Side-chain requirements of a nanobody designed against a Campylobacter thiamin biosynthesis protein

The target is a thiamin biosynthesis protein from Campylobacter, with the sequence: MLEVSLNGKILKLEYDMSVQEFLASLGFDMKFIALERDGEILAKTNWQDTMMSGGKRYEVVEFVGGG

The starting nanobody, numbered sequentially along its chain, is: QVQLQESGGGLVQPGSSLRLSCAASGFTFDKYIMAWVRQAPGKGPEWVSSIGAKPFIEWYATSVKGRFSISRDNPSKTLYLQMNSLRPEDSAVYYCARQLSPLSEMLLAYRGQGTQVTVSS

This is the structural model for those sequences.
Amino acid sequence: MLEVSLNGKILKLEYDMSVQEFLASLGFDMKFIALERDGEILAKTNWQDTMMSGGKRYEVVEFVGGG
Amino acid sequence: QVQLQESGGGLVQPGSSLRLSCAASGFTFDKYIMAWVRQAPGKGPEWVSSIGAKPFIEWYATSVKGRFSISRDNPSKTLYLQMNSLRPEDSAVYYCARQLSPLSEMLLAYRGQGTQVTVSS
């Protein structure tokens, strides 16, 4: 069991999971988000192979509006 | 047509437990974040807890963390709230709702008629 911070909210994870699984479980549209971990961009190509880690601060930014 | 129906409320003493249920139909239940929200008389709605579309991620308002537990059973399309160590300030009508964004507990759609929880000596 892990607790992680996402956009200032403390979320309880029932088991260890990848970044990819975490974002999918919350229903994000993967094409339109970016993810930071402790202030650094975590590249999408790494999401499947990177595990969520307790004690890290995660921030999701959604791309909104037209360009 | 999306339908949500809450049940399991009642009149209980402080320190008691209750388990609320929410029966869902009319949508693909396992694709959506679900939430519990409560509203006491004369007050605005207060978000209580949310759970991910898959039932492995959950989060809580600080007023209920450690006392309440949200869960869901996706095959039966049912959302639950286990409420322990109930206090008089937990008295409210409780609603389940479909949450529109993982980033905002205030973006909620569809709710049922609610179930009354009253905690009183």

Binding has not been measured, and every structure and outcome described here is a computational prediction.

The first variant, K54D+W59M, alters CDR2 of the starting design, where K54 rests against target S25 and W59 covers target L11 and L26. The modeled complex suggests that the pair greatly loosens binding. No reliable placement emerges for the variant, so the effects of the charge reversal and the lost aromatic ring cannot be separated. The starting design remains the baseline.

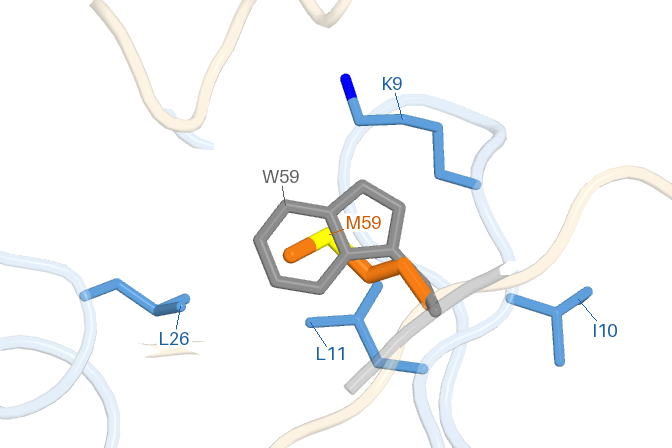
W59M near target K9, I10, L11 and L26, with the old side chain in gray, the new one in orange and target residues in blue. These views use one predicted model apiece and draw its polar contacts as dashes; the text goes by what most predictions agree on, which may be fewer bonds.

I57Y+L103I changes two loops. In CDR2, I57 sits among target L11, L13, M17, F22 and L26; in CDR3, L103 contacts target N7, F28, V60 and E62 and hydrogen bonds to K9 through its backbone. This binder is predicted to underperform the baseline by a wide margin. Its orientation is uncertain, though tyrosine may be too large for the hydrophobic pocket around position 57.

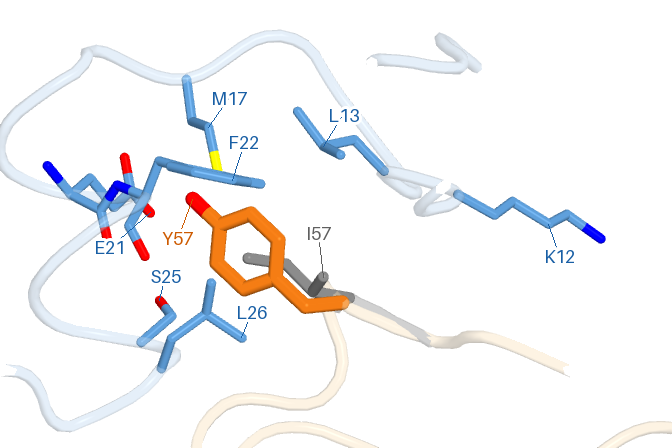
I57Y, overlaid on the earlier pose, among target L13, M17, F22 and L26.

I57N+P102Q replaces the same isoleucine together with P102 of CDR3, which lies against target L26 and F28. Following these substitutions, the nanobody is expected to bind much more weakly. The model finds no convincing complex. Both changes bring polar amides to nonpolar surfaces, and either could be responsible.

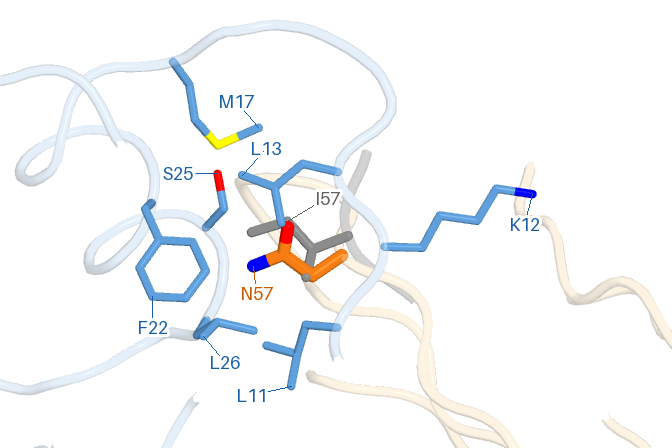
I57N, overlaid on the earlier pose, among target L11, L13, M17, F22 and L26.

In E58T+A109D, the original E58 of CDR2 leans on target K12, shares a backbone hydrogen bond with it and lies near target E14, while A109 of CDR3 makes no consistent contact. Predicted binding surpasses that of the baseline, and both substitutions are carried forward. T58 keeps the backbone bond, and D109 finds no steady partner. Elsewhere, binder L103 reaches target L6, and binder E105 forms a salt bridge with target K9. Relief of repulsion between the glutamates is a plausible cause, although a contribution from D109 cannot be excluded.

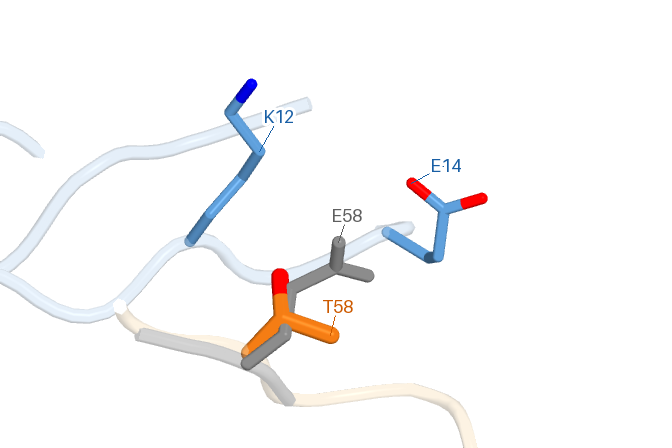
E58T beside target K12 and E14.

F56G+I57E alters adjacent CDR2 residues. F56 lies against target E14 and Y15 and pairs with the E14 backbone, while I57 fills its pocket and now also meets target S25. Modeling suggests that binding is far looser than in the new baseline. No dependable pose results, but burying a carboxylate among hydrophobic side chains is likely to be costly.

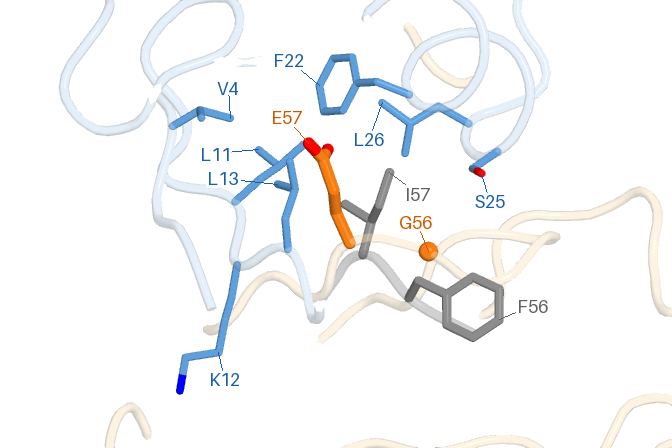
F56G+I57E, overlaid on the earlier pose, near target L11, L13, F22 and L26.

T58E+W59Y returns glutamate to the position paired with target K12 and exchanges the tryptophan spanning target L11 and L26. This binder is predicted to fall well short of the baseline. The backbone bond survives, but Y59 contacts target K9 and L11 and no longer L26. The smaller ring apparently fails to bridge the target's strand and helix, and the restored negative charge may add to the penalty.

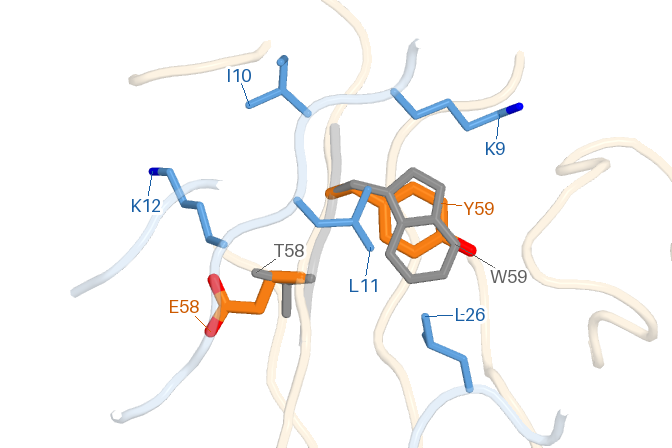
T58E+W59Y with target K9, I10, L11, K12 and L26.

P55A+I57L replaces a CDR2 proline that only grazes target E14 and turns the pocket isoleucine into its isomer. After these changes, computed binding is much weaker. The complex is too uncertain for contacts to explain the loss, which could reflect either a more flexible loop or the different branching of leucine.

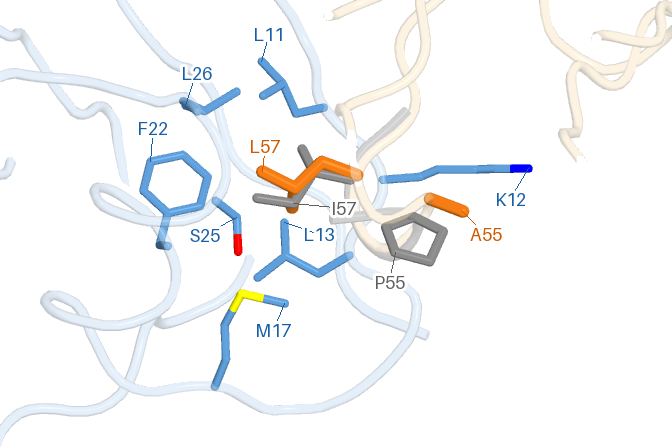
P55A+I57L near target L11, L13, M17, F22 and L26.

K54G+I57L combines the same pocket substitution with removal of the lysine side chain resting on target S25. Predicted binding trails far behind that of the baseline. G54 scarcely reaches S25, L57 retains most of the pocket but loses target L11, and binder L103 leaves target L6. Since both leucine variants fare poorly, shape probably matters at position 57 as well as hydrophobicity, though neither isolates the substitution.

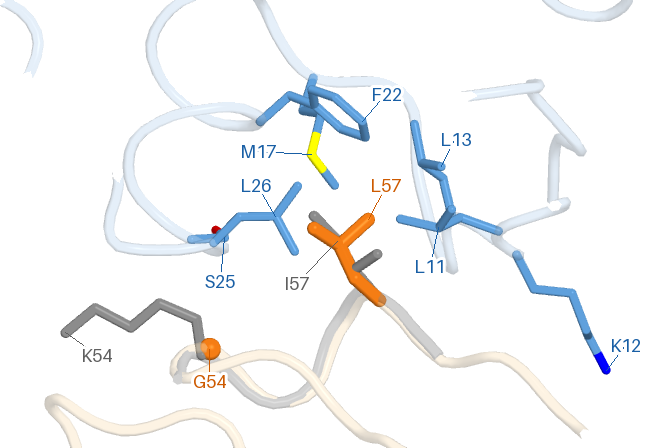
K54G+I57L near target L11, L13, M17, F22, S25 and L26.

G52E+S104H enlarges two residues with only marginal contacts, G52 of CDR2 near target S25 and L26, and S104 of CDR3 near target K9. The modeled complex points to greatly loosened binding. E52 still only brushes S25 and L26, and H104 just reaches target E62. Meanwhile, binder A53 loses its backbone hydrogen bond to S25, and binder K54 and I57 lose their packing on that serine, suggesting that CDR2 is pushed away from the target helix.

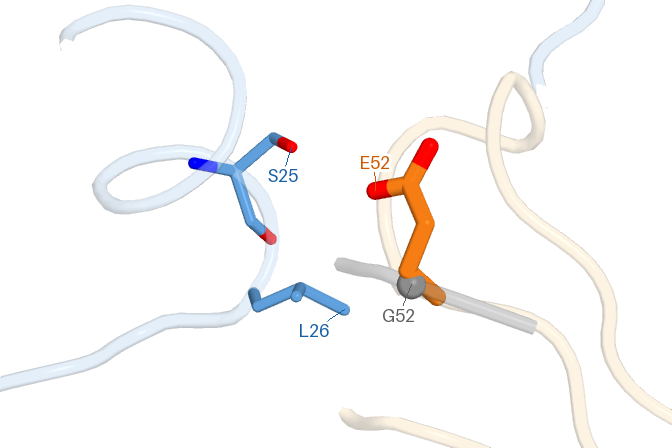
G52E beside target S25 and L26.

P55G+F56G removes the proline skimming target E14 and the phenyl ring lying on target E14 and Y15. This binder is predicted to outbind the baseline, and takes its place. G55 stays in light contact with E14 and G56 preserves the backbone bond to it, although the ring's packing is gone and binder I57 loses target L13 and S25. The contacts do not explain the gain; glycine may let the turn adopt a less strained conformation.

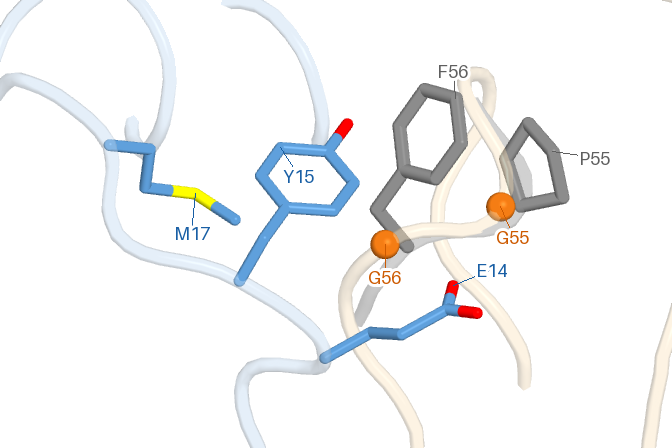
P55G+F56G near target E14, Y15 and M17.

K54R+G55H modifies residues that now only graze target S25 and E14, respectively. Following these substitutions, the nanobody is expected to bind more weakly. R54 approaches target E21 and S25 without forming a salt bridge, and H55 remains at the fringe of E14. The larger side chains add little packing, and histidine may restrict the turn.

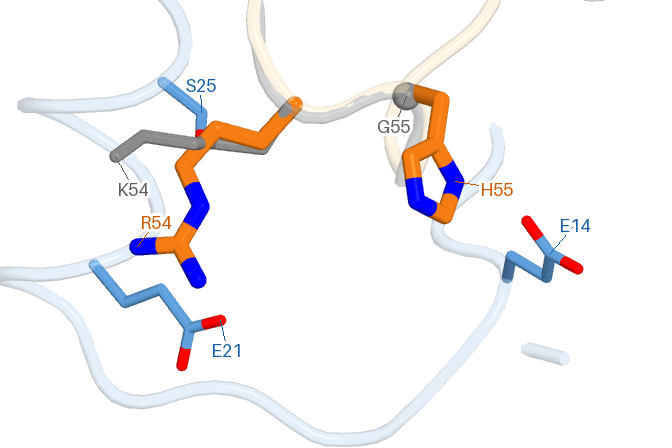
K54R+G55H near target E14, E21 and S25.

I57L+P102L places leucine at two hydrophobic sites, where I57 currently contacts target L11, M17, F22 and L26, and P102 contacts target L26 and F28. Computed binding falls far below that of the baseline. L57 gains target L13 but again loses L11, while L102 keeps the proline's partners and extends to target L6 and K9. This broader contact does not rescue the variant, perhaps because leucine fits the pocket poorly or because CDR3 needs the rigidity of proline.

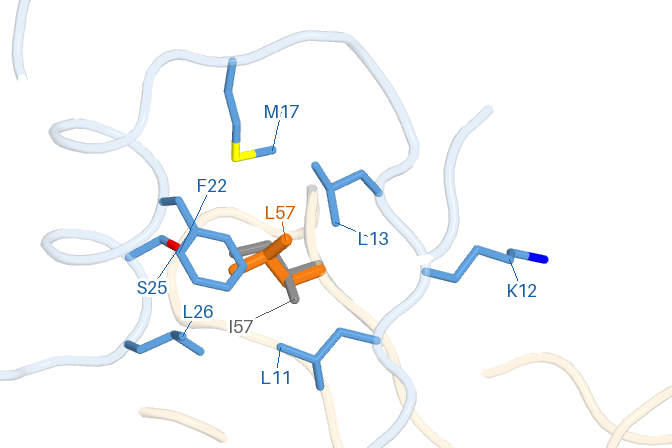
I57L among target L11, L13, M17, F22 and L26.

G56Y+E105Q changes the glycine bonded to the backbone of target E14 and the CDR3 glutamate salt-bridged to target K9. The model suggests that the pair loosens binding. Y56 keeps the backbone bond and settles against target Y15, and binder I57 regains target L13, but Q105 touches K9 without the ionic interaction. Loss of the salt bridge may outweigh the added packing.

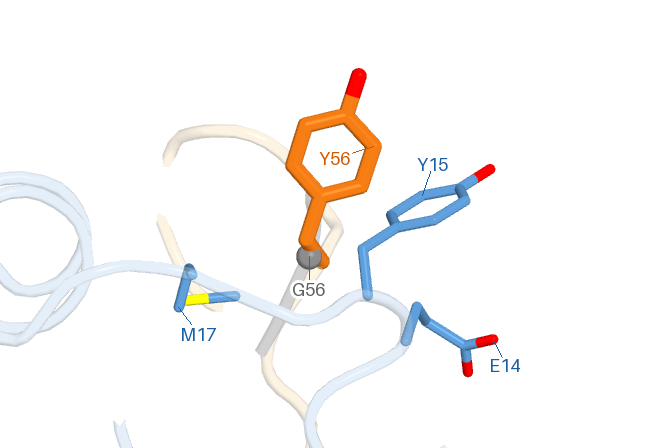
G56Y near target E14, Y15 and M17.

G52V+G56F adds nonpolar side chains to the glycine bordering target S25 and L26 and the glycine paired with target E14. The resulting binder is predicted to outperform the baseline, and both substitutions are retained. V52 packs against S25 and L26, and F56 meets target Y15 while keeping its backbone bond. Binder I57 recovers target L13, and the backbone of binder L103 again bonds to target K9; in exchange, I33 of CDR1 loses its packing on L26 and binder A53 its bond to S25. Fuller packing around the pocket probably accounts for the gain, but the two substitutions cannot be credited separately.

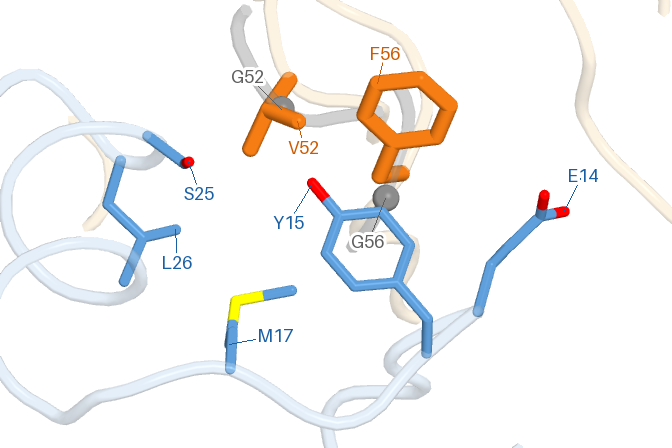
G52V+G56F with target E14, Y15, M17, S25 and L26.

I33M+T58W alters the CDR1 isoleucine that now only skims target L26 and the threonine paired with target K12. With these changes, the nanobody is expected to bind about as strongly as before, and the baseline stands. M33 reaches L26, and W58 spreads over target M1, K12 and E14 with the backbone bond intact. However, framework residue K65 loses its salt bridge to target E3, so gains and losses may cancel.

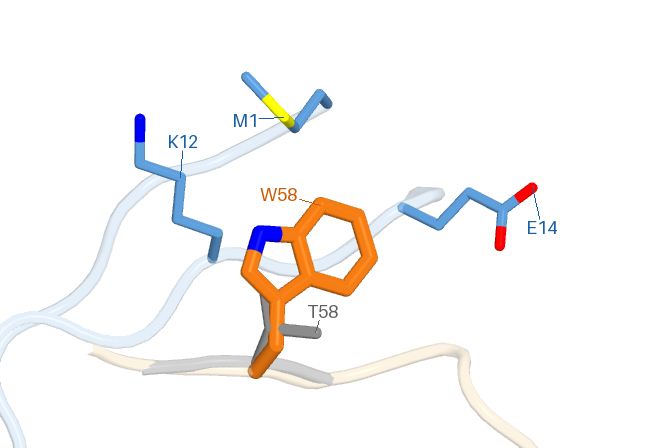
T58W beside target M1, K12 and E14.

G55R+F56R puts arginines in place of the glycine near target E14 and the phenylalanine against target Y15. Predicted binding lags far behind that of the baseline. R55 hardly engages E14, whereas R56 keeps the backbone bond, contacts target Y15, M17 and S25, and forms a salt bridge with target E21. These contacts leave the loss unexplained, although adjacent bulky cations and the removal of glycine may strain the turn.

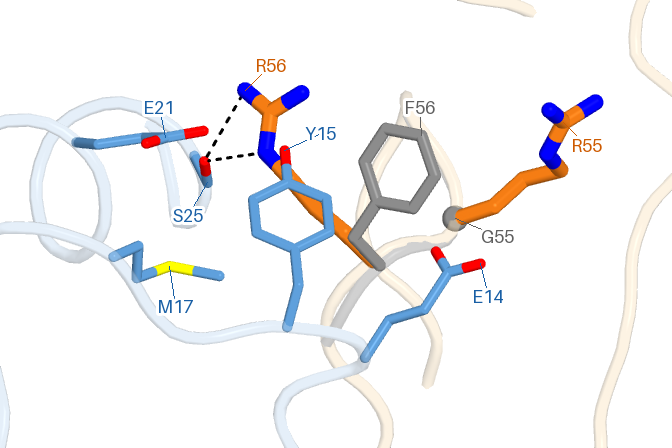
G55R+F56R with target E14, Y15, M17, E21 and S25.

V52Q+W59M exchanges the valine on target S25 and L26 and the tryptophan on target L11 and L26. The modeled complex indicates much looser binding. Q52 maintains the packing and hydrogen bonds to the S25 backbone, but M59 holds only L11. Binder Y60 gains a backbone bond with target I10, while binder L103 gains target V60 and loses its bond to K9. As with tyrosine, position 59 no longer reaches L26, which suggests that the breadth of the indole ring matters.

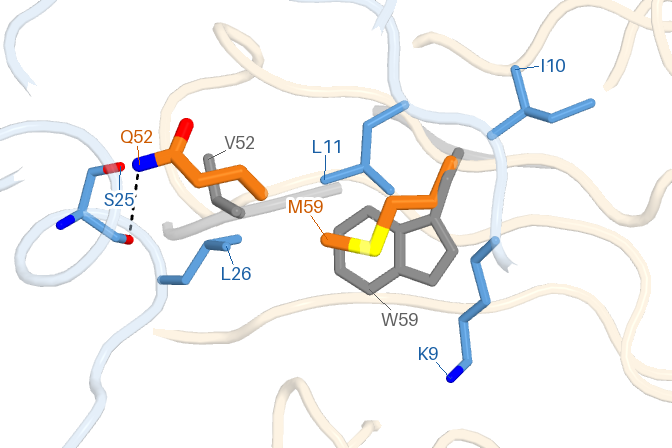
V52Q+W59M with target K9, I10, L11, S25 and L26.

V52I+P102G lengthens the valine against target S25 and L26 and removes the proline ring against target L26 and F28. This binder is predicted to underperform the baseline severely. I52 packs only against S25, G102 retains just a glancing contact with L26, and binder I57 also loses L26. A general retreat from this target leucine, perhaps aided by a more mobile CDR3, is the likely explanation.

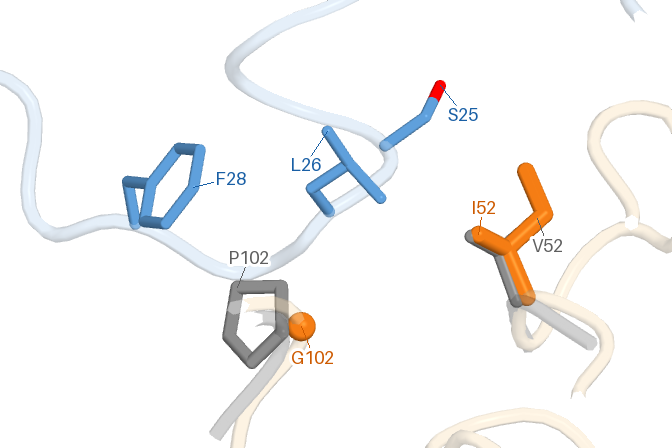
V52I+P102G near target S25, L26 and F28.

V52Y+I57W introduces aromatics at the valine beside target S25 and L26 and the isoleucine among target L11, L13, M17, F22 and L26. Following these substitutions, computed binding is far weaker. The model cannot place the nanobody with confidence, plausibly because the rings exceed the space available.

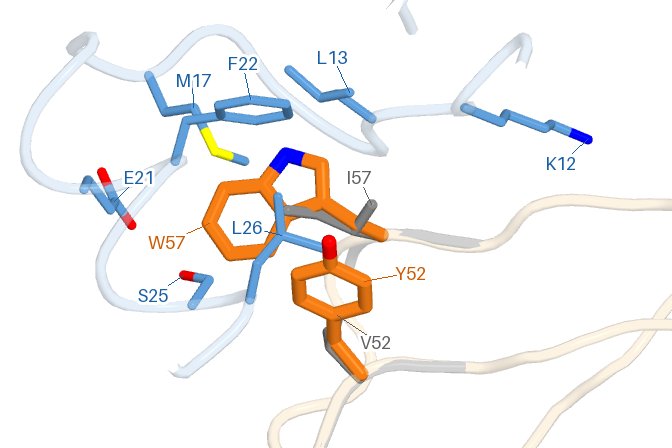
V52Y+I57W, overlaid on the earlier pose, near target L13, M17, F22, S25 and L26.

The best design of the series is the baseline established by G52V+G56F. It differs from the start by G52V+P55G+E58T+A109D, position 56 having returned to phenylalanine. Its interface is modeled with confidence, and its predicted binding is far stronger than that of the starting design. Its sequence is: QVQLQESGGGLVQPGSSLRLSCAASGFTFDKYIMAWVRQAPGKGPEWVSSIVAKGFITWYATSVKGRFSISRDNPSKTLYLQMNSLRPEDSAVYYCARQLSPLSEMLLDYRGQGTQVTVSS

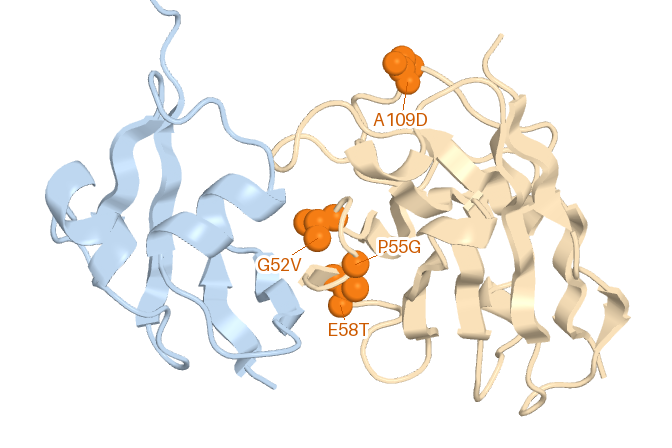
The final complex, with the target in pale blue, the binder in pale orange and the side chains that differ from the start as orange spheres.

Because substitutions come in pairs, the preferences of individual positions remain inferences. The predictions favor a binder that closely covers the hydrophobic surface between the target's L11 and L13 strand and its F22 and L26 helix. Binder I57 is central, and every variant with leucine, an aromatic, or a polar or charged residue there fares far worse. Around it, the favored binder residues are tryptophan at 59 to span target L11 and L26, a compact valine at 52 against the helix, and proline at 102 and leucine at 103 over target F28.

At the rim, the predictions favor glycine at binder position 55, backbone pairing from positions 56 and 58 to target E14 and K12, and an uncharged side chain at 58. Phenylalanine at 56 suits target Y15, although glycine is tolerated. They also favor keeping the salt bridges from binder K65 to target E3 and from binder E105 to target K9. They disfavor acidic residues at 52 and 58, bulky residues at 55, and changes that uncover target L26, even when new contacts appear elsewhere.